A surface that mixes greasy side chains with exposed backbone poses a double problem: a partner must cover the nonpolar groups while compensating any polar groups it strips of water. One such surface, built from helices and loops, lies on a thermonuclease family protein from Roseobacteraceae, and the binder here is a nanobody. All structures and changes in binding described below are predictions, not measurements.

Target sequence: MVDGDTLWLGRIKVRLNGIDAPERGQPRFAAATRALRDVTRGQVVTRRLNGEKSYDRYIGSCFVGSVDVAAFVIASGNALDCARYSGGRYRSLETQEARRYITQAPYC

Starting nanobody: QVQLVESGGGLVRTGGSLRLSCAASGSISSPSIAKWYRQAPGLQREWIATIASNGFAGYASSVEGRFTGSRENEETVYLYLNNLEPEDTAVYYCEVYDMRTRRLYWGQGTQVTVSS

Numbering runs sequentially along each chain, without an antibody scheme. In the nanobody's CDR1, Pro31 rests on target Ser66, while Ile33 and Lys35 meet target Ala75 and Leu93. In CDR2, Thr50, Ala52, Asn54 and Phe56 spread over the target's Val67, Phe72 and their neighbours. Framework Trp47 covers target Ser76, Thr95 and Glu97, and CDR3's Tyr97 and Met99 reach target Leu93 and Ala71 respectively. Each mutant is made from and compared with the baseline, the best design so far.

The first mutant combines Lys35Thr, Asn54Arg and Phe56Leu, and comes out far behind in the prediction. It gives up a lysine that hydrogen-bonds to the backbone of target Leu93, introduces a charge where Asn54 meets target Val67, and removes the ring lying against target Val39, Gln43, Val64 and Phe72. No reliable pose emerges to distinguish these costs.

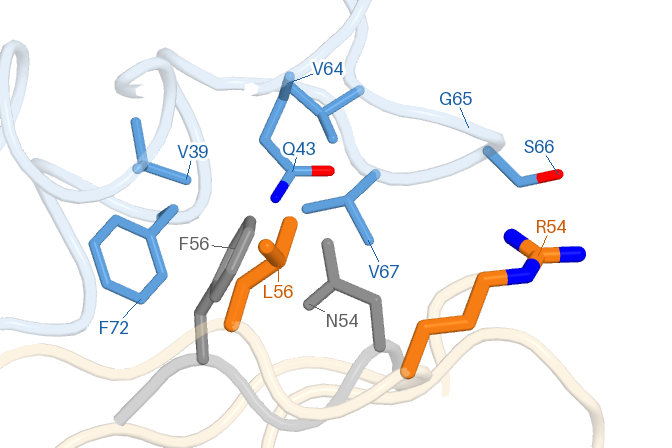
Phe56Leu and Asn54Arg near target Val39, Val67 and Phe72, with old side chains in gray, new ones in orange and target residues in blue. Each close-up shows one of several predicted models, with close polar atoms joined by dashes; the text goes by what most predictions agree on, which may be fewer bonds.

With Pro31Gly and Lys35Tyr, computed binding goes down steeply. The complex cannot be placed with confidence. Glycine may loosen the loop beside target Ser66, and a rigid tyrosine ring probably cannot reproduce lysine's reach to the target backbone.

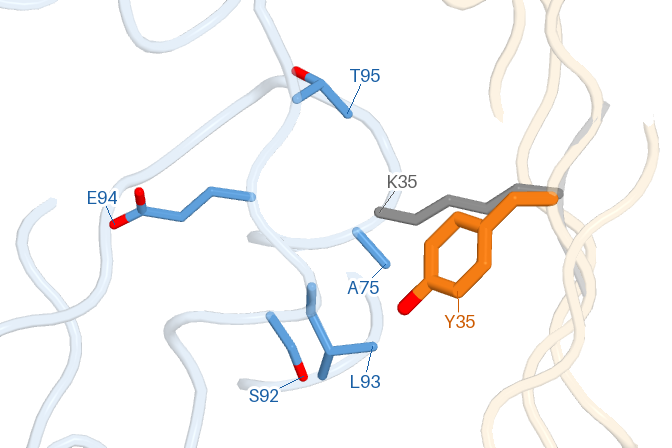
Lys35Tyr laid onto the baseline pose, beside target Ala75 and Leu93.

Phe56Thr with Arg100Glu comes out far ahead in the prediction and becomes the baseline. Threonine keeps contact with target Val39 and Phe72 while releasing Gln43 and Val64. Binder Trp47 trades packing against target Glu97 for a hydrogen bond from its own backbone, and binder Met99 gains target Leu93. The smaller residue may let the nanobody settle differently. Position 100 makes no lasting contact in either form, but its charge reversal could also contribute.

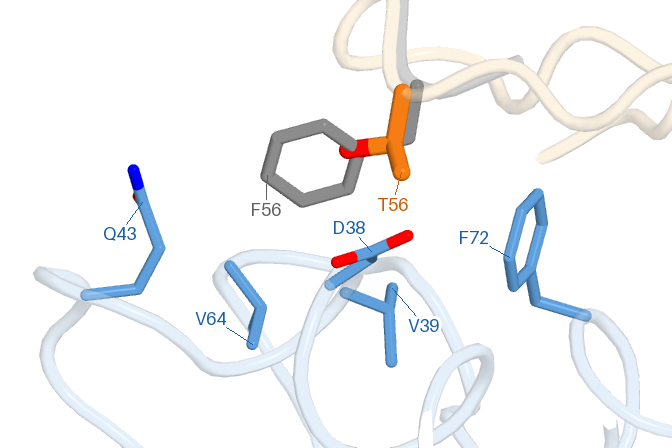
Phe56Thr among target Asp38, Val39, Gln43, Val64 and Phe72.

Pairing Thr50Ile with Tyr97Pro sends computed binding sharply down, leaving no dependable pose. Binder Thr50 normally sits against target Phe72, Ala75 and Ser76 and hydrogen-bonds to the Ala75 backbone, which isoleucine's side chain cannot do. Proline removes the ring covering target Ser92 and Leu93 and may also distort the base of CDR3.

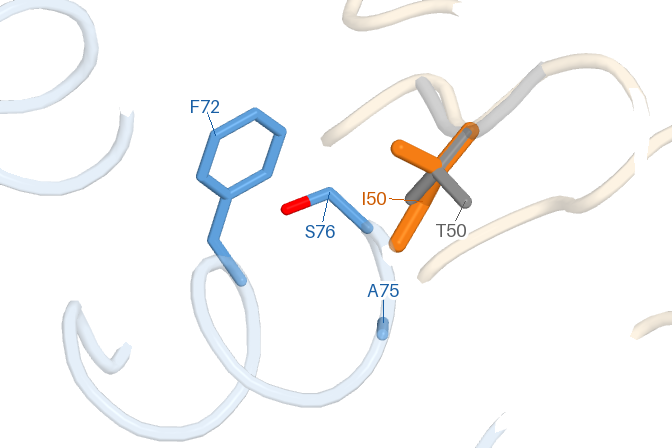
Thr50Ile superimposed on the baseline pose, with target Phe72, Ala75 and Ser76.

The Lys35Val, Ser53Val mutant falls far behind in the prediction. The nanobody adopts a different pose, with Val35 against target Ser66 and Val67, whereas lysine holds target Ala75 and Leu93. Binder position 53 loses its glancing contact with target Val67. The shift suggests that lysine's hydrogen bond helps set the orientation.

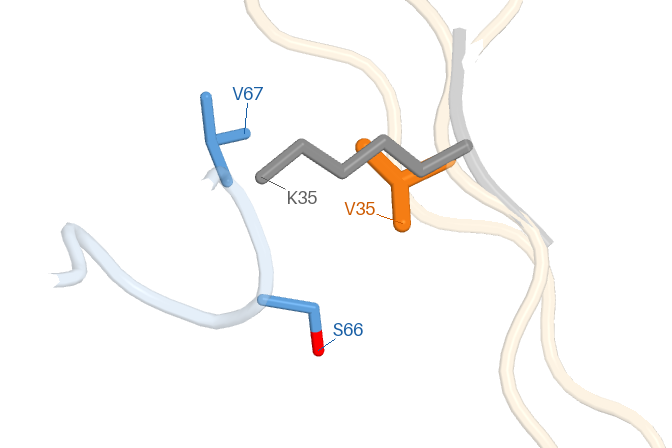
Lys35Val near target Ser66 and Val67, with the old binder laid onto the new pose.

Ser30Gln and Asn54Pro together lower computed binding greatly. In the baseline, Ser30 only brushes target Ser66, and Asn54 lies against target Val67. Proline lacks a backbone NH and may strain the CDR2 turn, though without a trustworthy structure this remains conjecture.

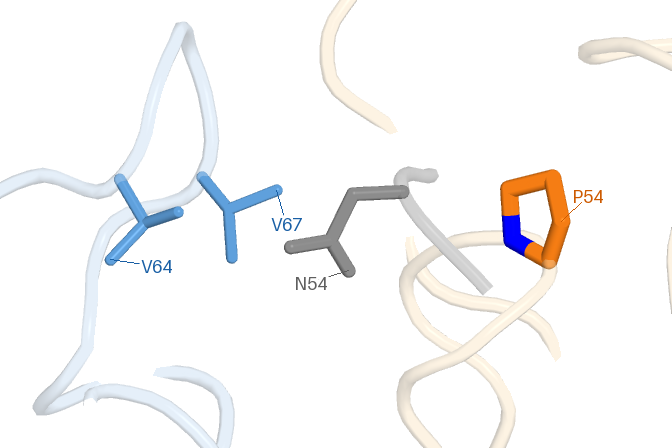
Asn54Pro placed on the baseline pose, near target Val64 and Val67.

Next come Lys35Ser and Thr50Asn, which finish far behind in the prediction, with no settled pose. Both replacements can form hydrogen bonds, but serine is much shorter than lysine, and asparagine holds its polar atoms differently from threonine. The bonds to the target backbone at Leu93 and Ala75 probably depend on reach and geometry as well as polarity.

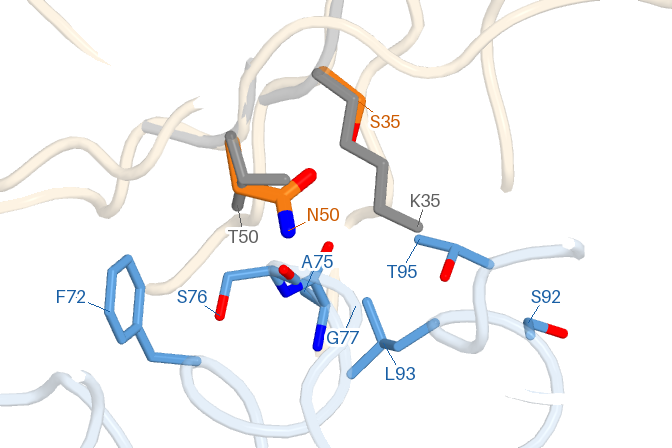
Thr50Asn and Lys35Ser overlaid on the baseline pose, with target Phe72, Ala75 and Leu93.

For Ile33Met with Ser53Ala, computed binding goes down. Methionine extends beyond isoleucine's contact with target Leu93 to Ala71, Phe72 and Ala75, while binder Ala53 stays marginal. However, binder Thr50 loses its packing against target Phe72 and Ser76, and binder Trp47 loses its backbone bond to target Glu97. Despite some new packing elsewhere, the longer side chain may gain ground at its neighbours' expense.

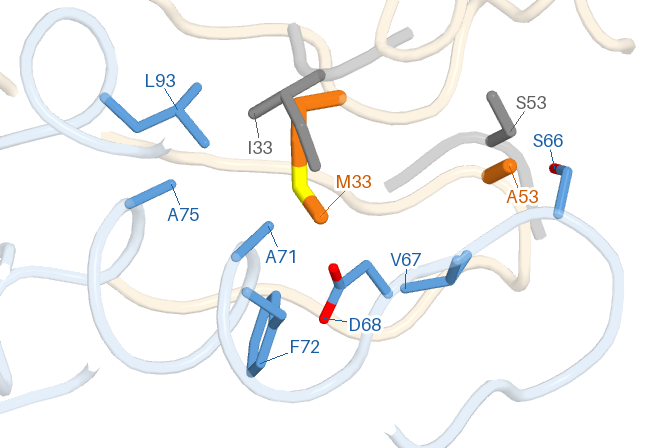
Ile33Met and Ser53Ala, with target Val67, Ala71, Phe72, Ala75 and Leu93.

A mutant carrying Thr56Val and Ala57Trp trails by a wide margin in the prediction. Valine keeps threonine's shape but removes the hydroxyl from a residue touching target Val39 and Phe72. Tryptophan adds great bulk where alanine just grazes that phenylalanine. Crowding is plausible, but the modelled arrangement is too uncertain to show it.

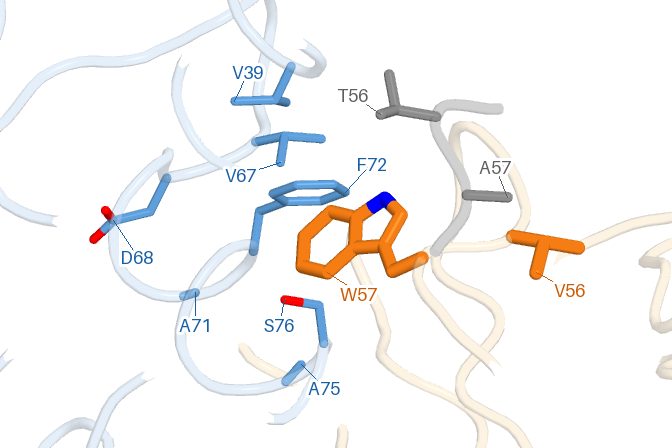
Ala57Trp and Thr56Val near target Val39, Phe72 and Ser76.

When Pro31Lys accompanies Tyr97Phe, computed binding drops heavily. One edit puts a flexible, charged side chain where proline meets target Ser66; the other takes the hydroxyl off the ring over target Ser92 and Leu93. Lysine is the more drastic change, but no credible pose is available to assign the loss.

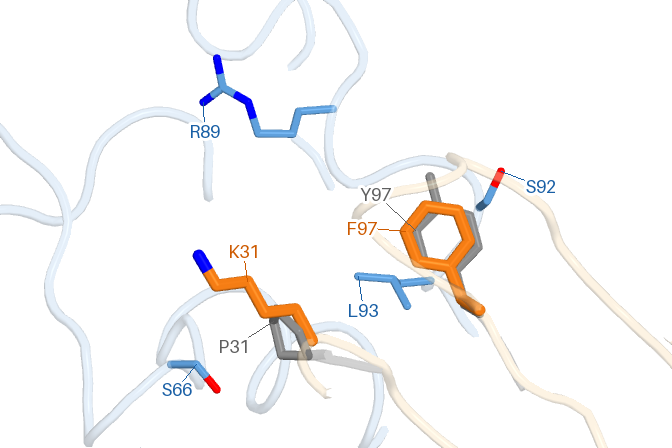
Tyr97Phe and Pro31Lys set on the baseline pose, with target Ser66, Ser92 and Leu93.

Pro31Ser and Arg102Gln raise computed binding, and both are carried forward. Serine retains the contact with target Ser66, and the adjacent binder Ser30 now hydrogen-bonds to that residue, perhaps because the loop can adjust without proline. Binder Ala52 and Trp47 gain packing against target Phe72 and Glu97 respectively. Removing binder Arg102 also ends a faint contact with target Arg89, so relief of charge repulsion is another possible cause.

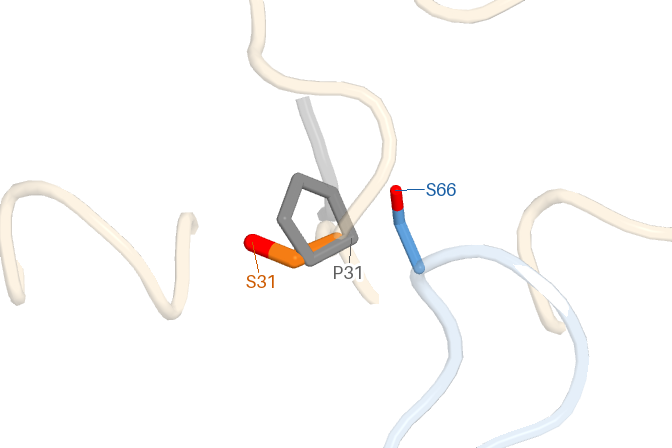
Pro31Ser beside target Ser66.

Ile33Thr plus Thr56Ser comes out far behind this new baseline in the prediction. Thr33 still touches target Leu93, but Ser56 keeps only target Phe72, losing Asp38 and Val39. Binder Thr50 and Ala52 also come away from Phe72, and the bond to target Ser66 disappears. Trimming carbon from both positions seems to leave the nonpolar patch poorly covered.

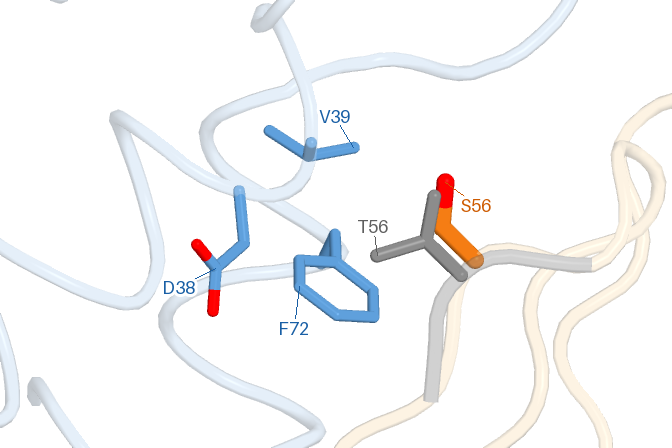
Thr56Ser with target Asp38, Val39 and Phe72.

The combination of Ser32Asn, Tyr97Phe and Leu104Ala comes out ahead in the prediction and takes over as the baseline. Phenylalanine covers target Ser92 and Leu93 just as tyrosine does, and the other edited positions make no persistent contact before or after. Binder Ser30 adds a bond from its backbone to target Ser66, and binder Trp47 reaches target Gly77, so the benefit may be indirect. Since phenylalanine is acceptable here, Pro31Lys looks the likelier cause of the earlier loss with Tyr97Phe.

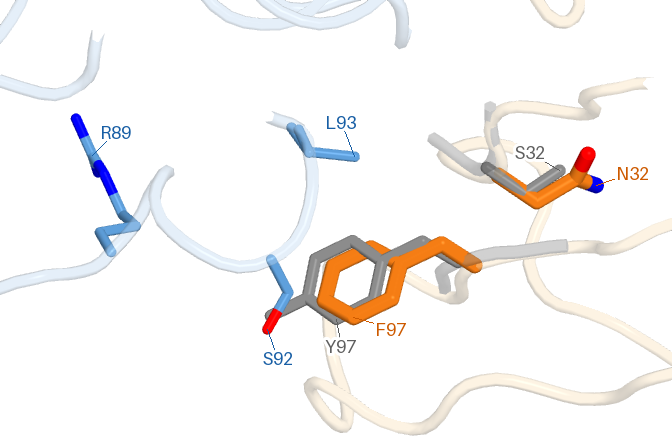
Tyr97Phe and Ser32Asn, with target Arg89, Ser92 and Leu93.

Under Thr50Ser and Gly58Leu, computed binding goes far down. Serine preserves the bond to the backbone of target Ala75 but, lacking the methyl group, stops packing against Phe72 and Ala75. Leucine reaches target Ala35, Phe72 and Ser76 where glycine hardly makes contact, while binder Trp47 loses target Gly77 and Glu97. The methyl may matter in its own right, or leucine may wedge the surfaces apart.

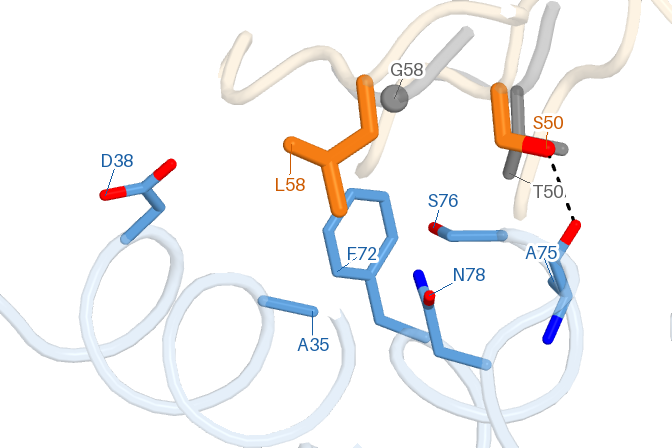
Thr50Ser and Gly58Leu among target Ala35, Phe72, Ala75 and Ser76.

Ser30Thr with Thr50Gln lands far behind in the prediction and yields no convincing pose. Threonine adds a branch to a residue now hydrogen-bonded to target Ser66. Glutamine is probably too long for the close fit that binder Thr50 makes against the target helix.

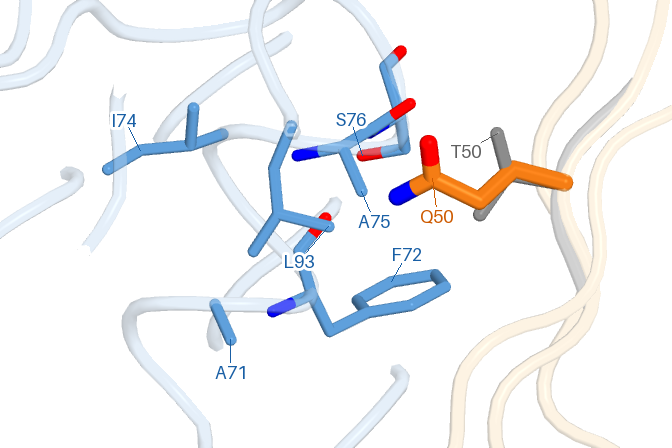
Thr50Gln mapped onto the baseline pose, by target Phe72, Ala75 and Ser76.

Introducing Ile33Leu, Lys35Leu and Phe97Tyr brings computed binding down. Leu33 exchanges target Ala75 for Phe72, and Tyr97 keeps target Leu93 but loses Ser92. Leu35 scarcely reaches target Ala75 and cannot supply lysine's bond to the Leu93 backbone. A purely hydrocarbon side chain appears an incomplete substitute for lysine, although the other edits may share the cost.

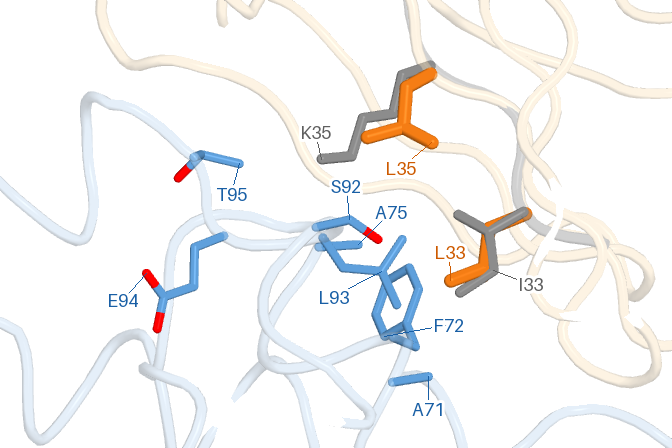
Ile33Leu and Lys35Leu facing target Ala71, Phe72, Ala75 and Leu93.

The mutant with Thr50Ile, Ser53Arg and Thr56Ile shows a large fall in computed binding, and its placement is unresolved. Both threonines lose their hydroxyls, one bonded to the backbone of target Ala75, the other on a residue adjoining target Asp38. Arginine adds bulk and charge where serine skims target Ser66 and Val67. Any of these could disturb the fit.

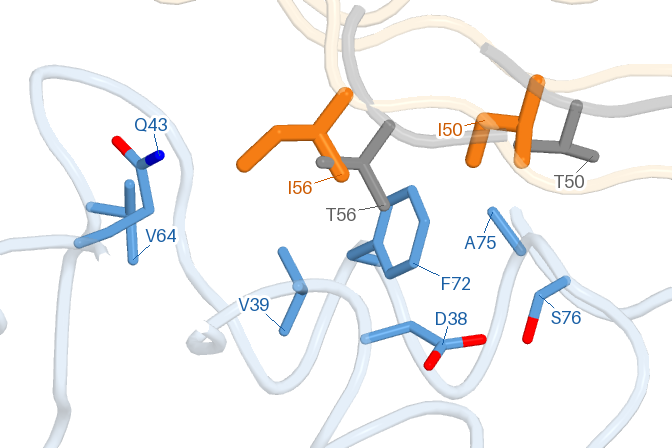
Thr50Ile and Thr56Ile, with target Asp38, Val39, Phe72 and Ala75.

Ser31Asn, Thr50Lys and Gly58Lys put the design far behind in the prediction, again without a reliable pose. Binder Ser31 has only a light contact with target Ser66 to lose. The lysines look more disruptive, since they bring long, charged chains to positions where small residues face target Phe72 and Ser76.

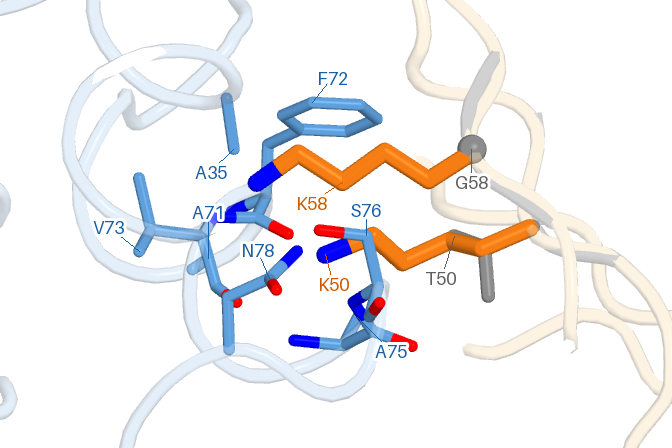
Thr50Lys and Gly58Lys laid over the baseline pose, near target Phe72, Ala75 and Ser76.

The best design overall carries Pro31Ser, Ser32Asn, Phe56Thr, Tyr97Phe, Arg100Glu, Arg102Gln and Leu104Ala, and comes out far ahead of the starting nanobody in the prediction, with a confidently modelled interface.

Final sequence: QVQLVESGGGLVRTGGSLRLSCAASGSISSSNIAKWYRQAPGLQREWIATIASNGTAGYASSVEGRFTGSRENEETVYLYLNNLEPEDTAVYYCEVFDMETQRAYWGQGTQVTVSS

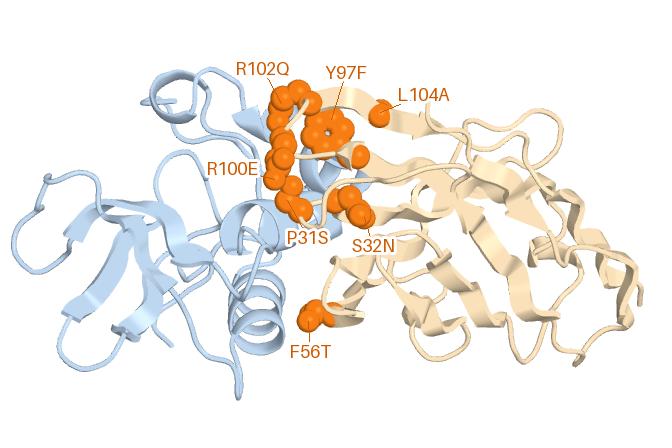
The whole final complex, with the target in pale blue, the binder in pale orange and side chains that differ from the start as orange spheres.

For this target, the predictions favor close nonpolar packing around well-placed hydrogen bonds to its backbone. Binder Lys35 supplies a long donor to target Leu93, and binder Thr50 supplies a compact combination of hydroxyl and methyl against target Phe72, Ala75 and Ser76. Every mutant that alters either falls behind, though always with other edits present.

Around that centre, the favored binder has Ile33 against target Ala71, Ala75 and Leu93, and a small, branched Thr56 against target Asp38, Val39 and Phe72. It keeps an aromatic ring at position 97 and Met99 around target Leu93, Ala52 and Asn54 on target Val67, and the broad Trp47 across target Ser76, Gly77, Thr95 and Glu97. At the edge, serines at 30 and 31 suit target Ser66, with Ser30 making the hydrogen bonds. The predictions argue against combinations that add bulk or positive charge to the CDR2 face, put proline at binder position 54 or 97, or gain new packing while displacing the contacts of Thr50 and Trp47.